Q: The target is a bacterial glycoside hydrolase: MATANTGKKRVIFFLKANPGDEVCVAGTFNNWDATACRLEDSDDTGNFKRSMFLPQGRHEYKFVVNGVWCMDTGCAEWTSNGMGTLNSVLNV

The starting binder is a nanobody, numbered sequentially along its chain: EVQLVESGGGLVQAGGSLRLFCAASGFTFSRYDMAWLRQAPGKRREWVALISYFGGTLYADSVKDRFTISRDNAKNTVSLQMNSLKPEDTAIYFCARLDGPDGYLWGQGTQVTVSS

In silico complex, binder last:
Amino acid sequence: MATANTGKKRVIFFLKANPGDEVCVAGTFNNWDATACRLEDSDDTGNFKRSMFLPQGRHEYKFVVNGVWCMDTGCAEWTSNGMGTLNSVLNV
Amino acid sequence: EVQLVESGGGLVQAGGSLRLFCAASGFTFSRYDMAWLRQAPGKRREWVALISYFGGTLYADSVKDRFTISRDNAKNTVSLQMNSLKPEDTAIYFCARLDGPDGYLWGQGTQVTVSS
């Protein structure tokens, strides 16, 4: 895609989970929709990935695994979300 | 009914160690992130440590390298090993389950008092 970088940058979300899990990512970029952005484990090894184009700036997110919210503990940056939990932070 | 029951608190001298335990029941423990938070007198509850459902961990800067969170999915327990304790670690410690995008379910807490 010659125009894939139209003011956005490619990022890769990664989560090590179990083969057969349903893994999604939700955050500021998709209005915290728990189902919209699925990660794929193409070789059934539990290595879930998704490539996305996101606007430049700061994004907050969590993973949703089989409908249960969890942190990206592989991400070095996190913040309190003001509601008593933590969000992972991605700067694009 | 979902229950989180903390134990292992007590009085300890500065520099000492304690191990806290949390027994979980009423839910599929292995699928949830778990955390420890604490509340000192007159202060708001603050996050201490988190362990993901797959074993990854995060720590508050104030306890990093002194505290270790761990879980045992076979026994439905979360533990917090607290070493090199300081008087500022004095608080009620709460076991918590991450519950949705922006909340925790809490246990009743266990008191830790660190004397100088």

A: Every structure and binding outcome here is a prediction, with no measurement behind it.

Q: Does changing the binder's Asp33 to Phe help or hurt?

A: It hurts predicted binding badly. In CDR1, Asp33 rests against target Cys70 and hydrogen-bonds to the backbone of Met71. A bulky phenyl ring cannot make that bond, which may be the trouble, though this candidate has no reliable modelled placement to confirm it. The starting design remains the parent.

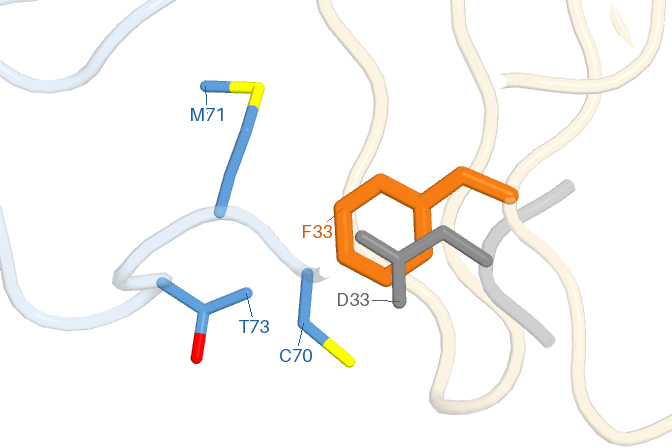
Asp33 to Phe, with the old side chain gray, the new one orange, and target Cys70, Met71 and Thr73 blue. Only one of the repeated predictions is pictured each time, with dashes for its possible hydrogen bonds; only those that persist from model to model count as bonds in the text.

Q: Could Leu98 to Glu with Pro101 to Arg boost affinity?

A: Yes, binding is predicted to improve. Both lie in CDR3. Leu98 touches target Lys62, Cys70 and Thr85, whereas Glu98 gives up Cys70 and forms a salt bridge with Lys62. Arg101 loses proline's backbone hydrogen bonds to target Lys62 and Thr85, but reaches Trp32 as well as Trp69. Either substitution could be responsible, and both enter the new parent.

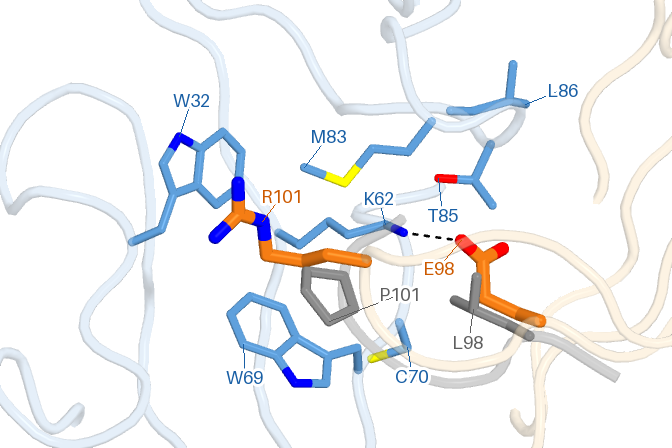
Leu98 to Glu and Pro101 to Arg, with target Trp32, Lys62, Trp69 and Thr85.

Q: Is binding lost with Gly103 to Ile and Tyr104 to Asp?

A: Yes, predicted binding declines sharply. Gly103 only grazes the target, while Tyr104 lies against its Gly84 and Thr85. Ile103 takes over that patch, leaving Asp104 without a stable partner, and binder Phe54 picks up target Val65. Crowding in CDR3, the missing ring or the new charge could each contribute. The parent stays.

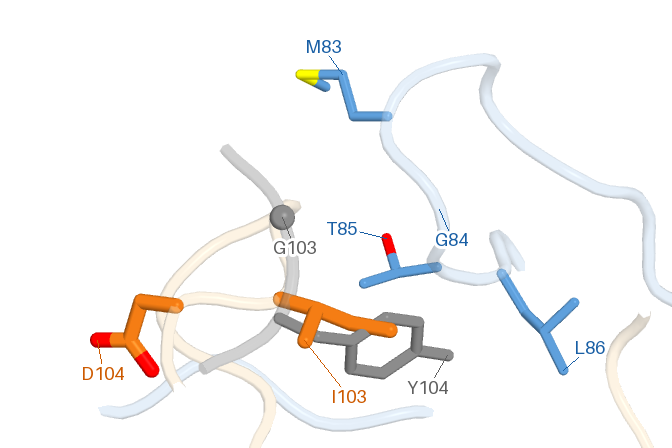
Gly103 to Ile and Tyr104 to Asp, beside target Met83 through Leu86.

Q: Does Phe54 to Leu help or hurt?

A: Neither, by prediction. In the parent, this CDR2 ring meets target Lys16 and Ala17, while leucine reaches only Ala17. A smaller hydrophobic side chain seems sufficient, but it offers no advantage, so Phe54 is kept.

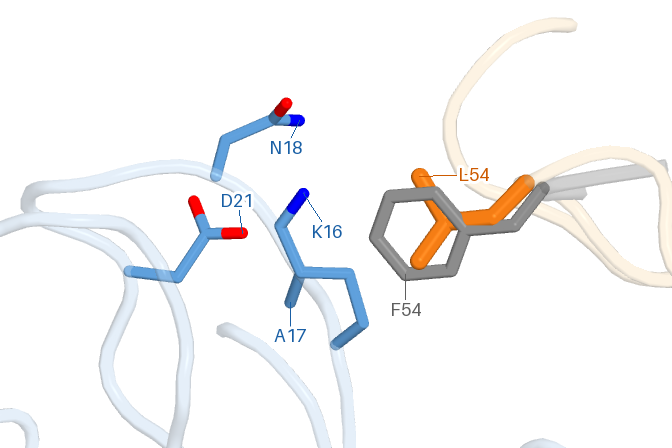
Phe54 to Leu, near target Lys16, Ala17, Asn18 and Asp21.

Q: Could Leu50 to Val with Thr57 to His strengthen binding?

A: No, this CDR2 pair is expected to weaken it. Valine touches target Met71 just as leucine does, and position 57 only brushes target Thr73 either way. The contacts don't explain the decline or say which substitution causes it. Neither is kept.

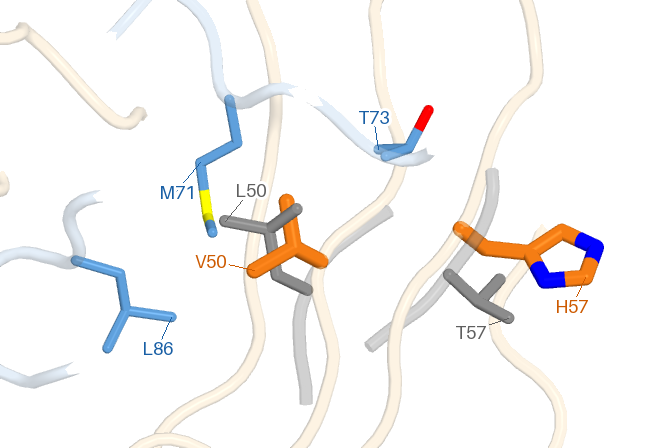
Leu50 to Val and Thr57 to His, with target Met71, Thr73 and Leu86.

Q: Is binding lost with Gly56 to Val?

A: Yes, modelled binding declines. Gly56 in CDR2 hardly reaches target Thr73, and valine settles against it, so added contact comes with a poorer result. Glycine may allow a loop shape that a branched side chain strains. It stays in the parent.

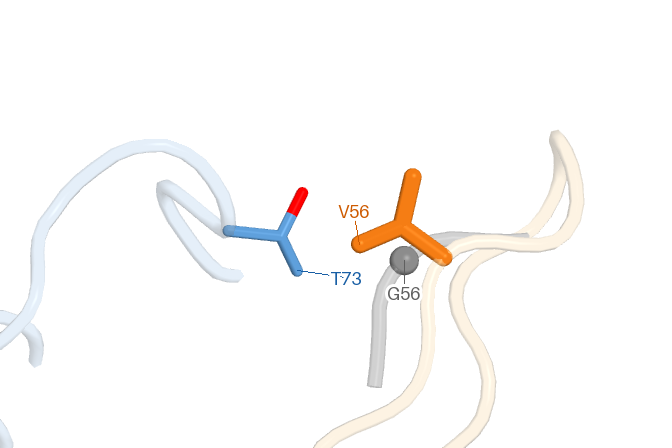
Gly56 to Val, beside target Thr73.

Q: Does returning Arg101 to Pro help or hurt?

A: It hurts predicted binding. Proline retains the contact with target Trp69 but loses Trp32. This candidate isolates position 101, showing that arginine contributes in this parent, plausibly because its long, positively charged side chain suits the two aromatic rings. Arg101 stays.

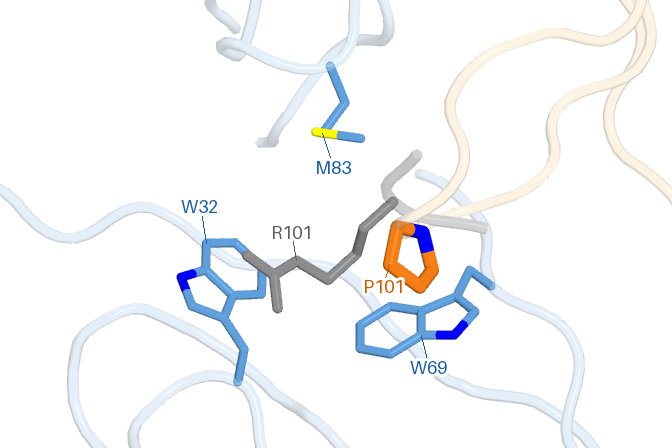
Arg101 to Pro, with target Trp32, Trp69 and Met83.

Q: Could Tyr53 to Leu boost affinity?

A: Yes, the predicted gain is large. Tyr53 in CDR2 lies against target Val65 and Cys70. Leucine keeps Cys70, and its binder neighbor Phe54 now meets Val65. Removing the broad, polar-tipped ring may let the two side chains fit this hydrophobic patch better together. This candidate becomes the parent.

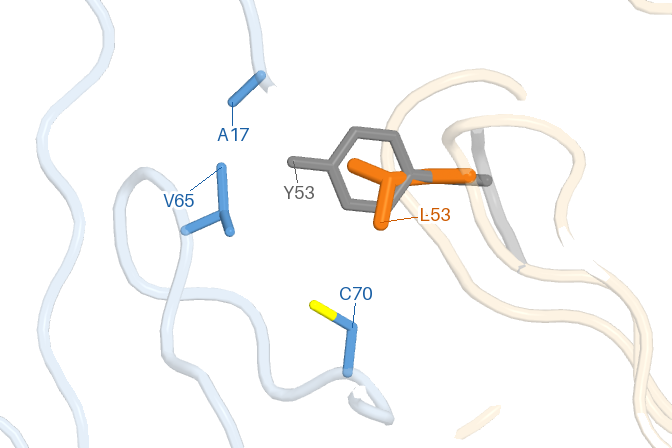
Tyr53 to Leu, with target Ala17, Val65 and Cys70.

Q: Is binding lost with Tyr104 to Ile?

A: No, it is predicted to be preserved. Isoleucine holds target Thr85 but lets go of Gly84. Binder Glu98 gains a hydrogen bond to the backbone of target Leu86, while binder Arg101 loses its backbone bond to Thr85. These shifts may cancel out, and the parent keeps Tyr104.

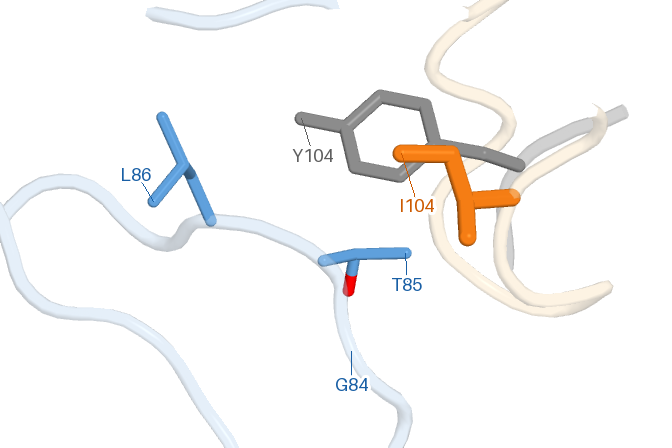
Tyr104 to Ile, with target Gly84, Thr85 and Leu86.

Q: Does Tyr59 to His help or hurt?

A: Neither, as computed binding is about level. Both side chains at this CDR2 position merely skim target Trp78, so there is probably little to gain or lose. The parent is unchanged.

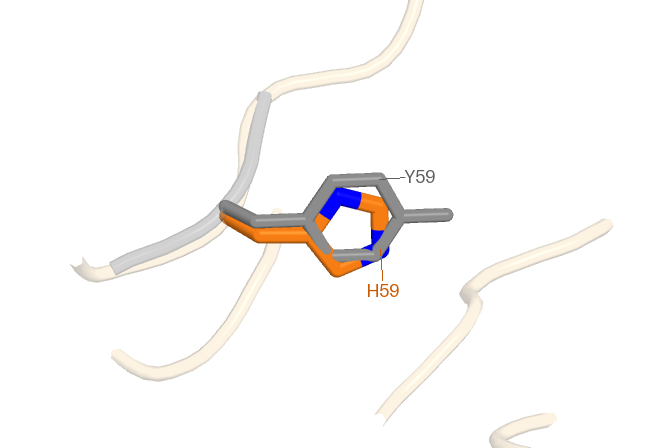
Tyr59 to His, with no target residue close enough to be drawn.

Q: Could Glu98 to Phe tighten binding?

A: Yes, it is expected to. The salt bridge to target Lys62 disappears, but the ring lies against Lys62, Cys70, Met71 and Leu86, and the binder's framework Trp47 gains contact with target Thr85. Lysine has a long hydrocarbon stem, and covering it along with its nonpolar neighbors appears to be worth more than pairing its charge. Phe98 joins the parent.

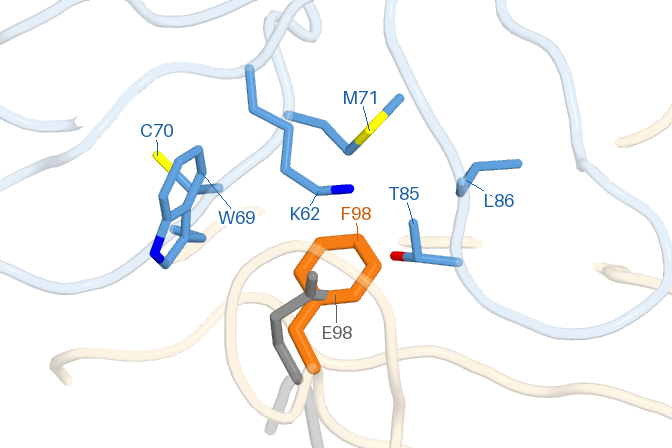
Glu98 to Phe, among target Lys62, Cys70, Met71 and Leu86.

Q: Is binding lost with Leu53 to Met and Tyr104 to Ile?

A: No, modelled binding holds steady. Methionine keeps target Cys70 and adds Val65, while isoleucine here covers target Gly84 and Thr85 as tyrosine does. Both sites remain hydrophobic, which may explain the tolerance. Neither substitution is carried forward.

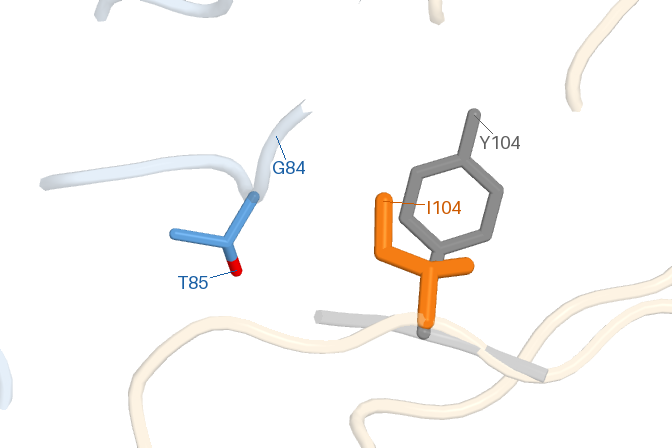
Tyr104 to Ile, beside target Gly84 and Thr85.

Q: Does Phe98 to Leu with Gly100 to Phe help or hurt?

A: It hurts greatly in the prediction. Leu98 loses the ring's contacts and only grazes target Trp69, while Phe100 presses on that tryptophan, which glycine scarcely reaches. Binder Arg101 loses target Trp32 and a backbone hydrogen bond to Lys62, and binder Trp47 loses target Thr85. Such scattered losses suggest that CDR3 sits differently, though this candidate alone cannot divide the blame. The parent stays.

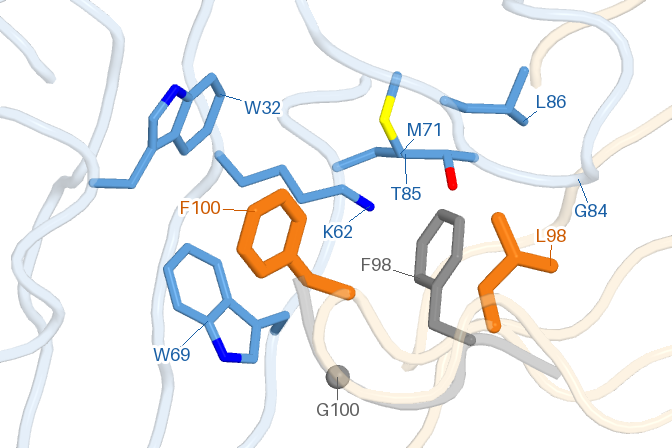
Phe98 to Leu and Gly100 to Phe, with target Trp32, Lys62, Trp69 and Met71.

Q: Could Phe98 to Tyr boost affinity?

A: No, predicted binding falls. Tyrosine keeps target Lys62, Cys70 and Met71, adds Trp69, and trades nonpolar contact with Leu86 for a hydrogen bond to its backbone. Binder Trp47 loses target Thr85. Accommodating the hydroxyl may cost more than its bond repays, so Phe98 is retained.

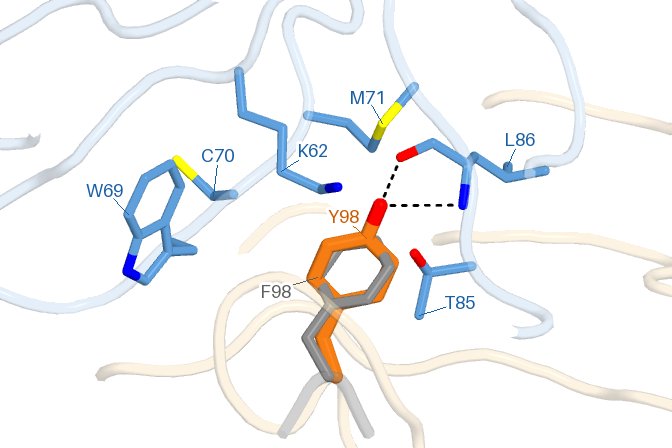
Phe98 to Tyr, among target Lys62, Trp69, Cys70, Met71 and Leu86.

Q: Is binding lost with Gly56 to Arg and Phe98 to Glu?

A: Yes, computed binding drops steeply. Arg56 leans on target Thr73, and Glu98 exchanges the ring's contacts for a salt bridge to target Lys62 and contact with Thr85. Binder Leu53 gains target Val65, but binder Trp47 and Leu58 lose target Thr85 and Met71, respectively. Glutamate already trails phenylalanine at 98, and the wider gap here suggests that Arg56 adds a cost. Neither is kept.

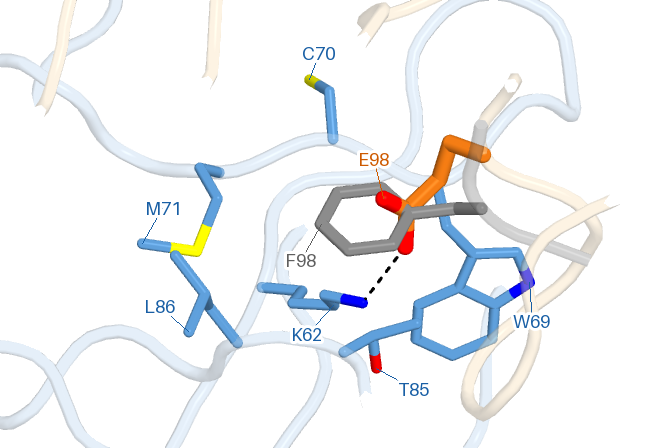
Phe98 to Glu, with target Lys62, Met71, Thr85 and Leu86.

Q: Does Phe98 to Leu alone help or hurt?

A: It hurts predicted binding. Where phenylalanine spans target Lys62, Cys70, Met71 and Leu86, leucine just brushes Met71 and Thr85. Being hydrophobic seems insufficient without the ring's size and shape. The decline is milder than with Phe100 alongside, implying that Gly100 to Phe does harm of its own in that pair. The parent stands.

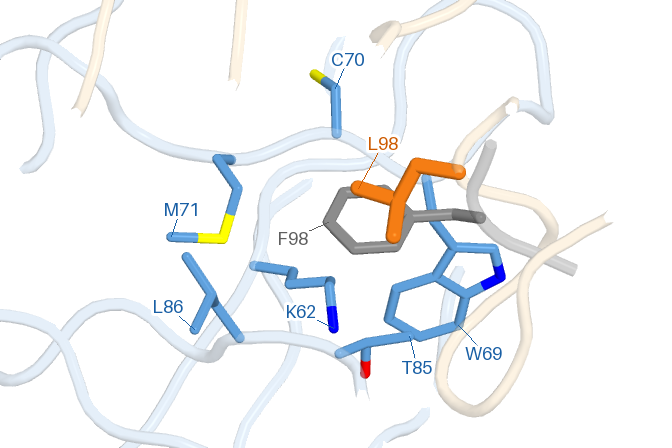
Phe98 to Leu, with target Lys62, Cys70, Met71, Thr85 and Leu86.

Q: Could Gly56 to Thr strengthen binding?

A: No, it is predicted to weaken it considerably. Threonine turns a glancing contact with target Thr73 into a hydrogen bond, but binder Leu58 loses target Met71, as it does in the Arg56 candidate. Together with the valine result, this suggests that CDR2 fits best without a side chain here. Gly56 stays.

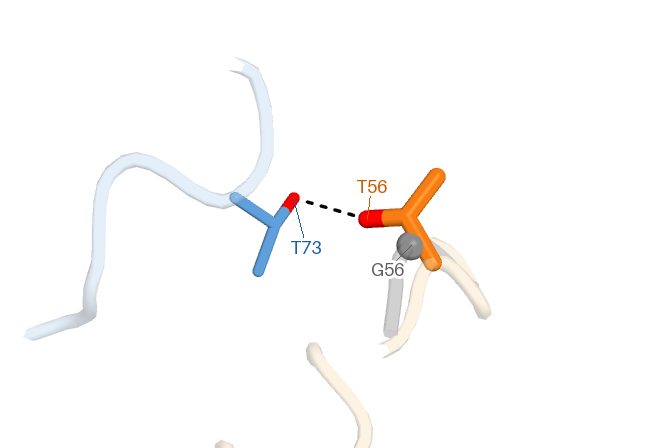
Gly56 to Thr, beside target Thr73.

Q: Which design comes out best overall?

A: The parent carrying Tyr53 to Leu, Leu98 to Phe and Pro101 to Arg. Its interface is confidently modelled, and it is predicted to bind far better than the start. Its sequence is: EVQLVESGGGLVQAGGSLRLFCAASGFTFSRYDMAWLRQAPGKRREWVALISLFGGTLYADSVKDRFTISRDNAKNTVSLQMNSLKPEDTAIYFCARFDGRDGYLWGQGTQVTVSS

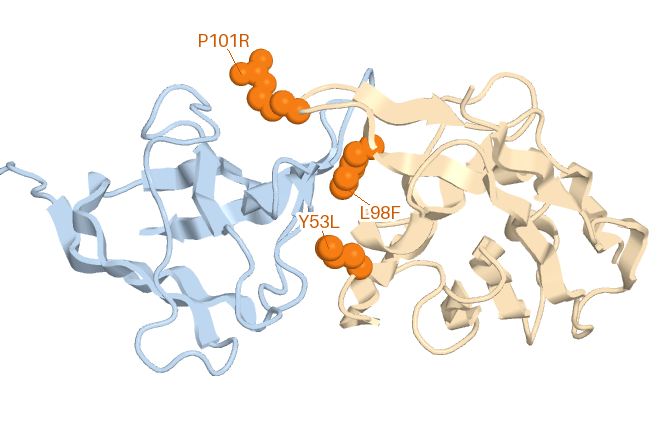
The whole final complex, with the target pale blue, the binder pale orange, and the side chains of Leu53, Phe98 and Arg101 as orange spheres.

Q: What does this target want from a binder?

A: The predictions favor close hydrophobic coverage around target Cys70 and Met71. Binder position 98 does best with a plain aromatic ring, which also reaches target Lys62 and Leu86. Position 53 favors a nonaromatic hydrophobic side chain such as leucine against Cys70, and position 101 favors arginine over proline against target Trp32 and Trp69.

Around these, binder Asp33 hydrogen-bonds to the backbone of target Met71, while binder Trp47, Leu50 and Leu58 together cover target Met71, Trp78 and Leu86. Binder Arg31 bonds to the backbone of target Asn66, and binder Tyr32 meets target Val68, though neither is varied. Binder positions 54 and 104 are more forgiving, accepting leucine and isoleucine, respectively.

The predictions disfavor phenylalanine at 33, side chains in place of Gly56, and tyrosine, leucine or glutamate in place of Phe98. With less certainty about the individual substitutions, they also disfavor bulk at 100, Ile103 with Asp104, and Val50 with His57. A new hydrogen bond or salt bridge tends not to pay here when nonpolar contact is given up for it.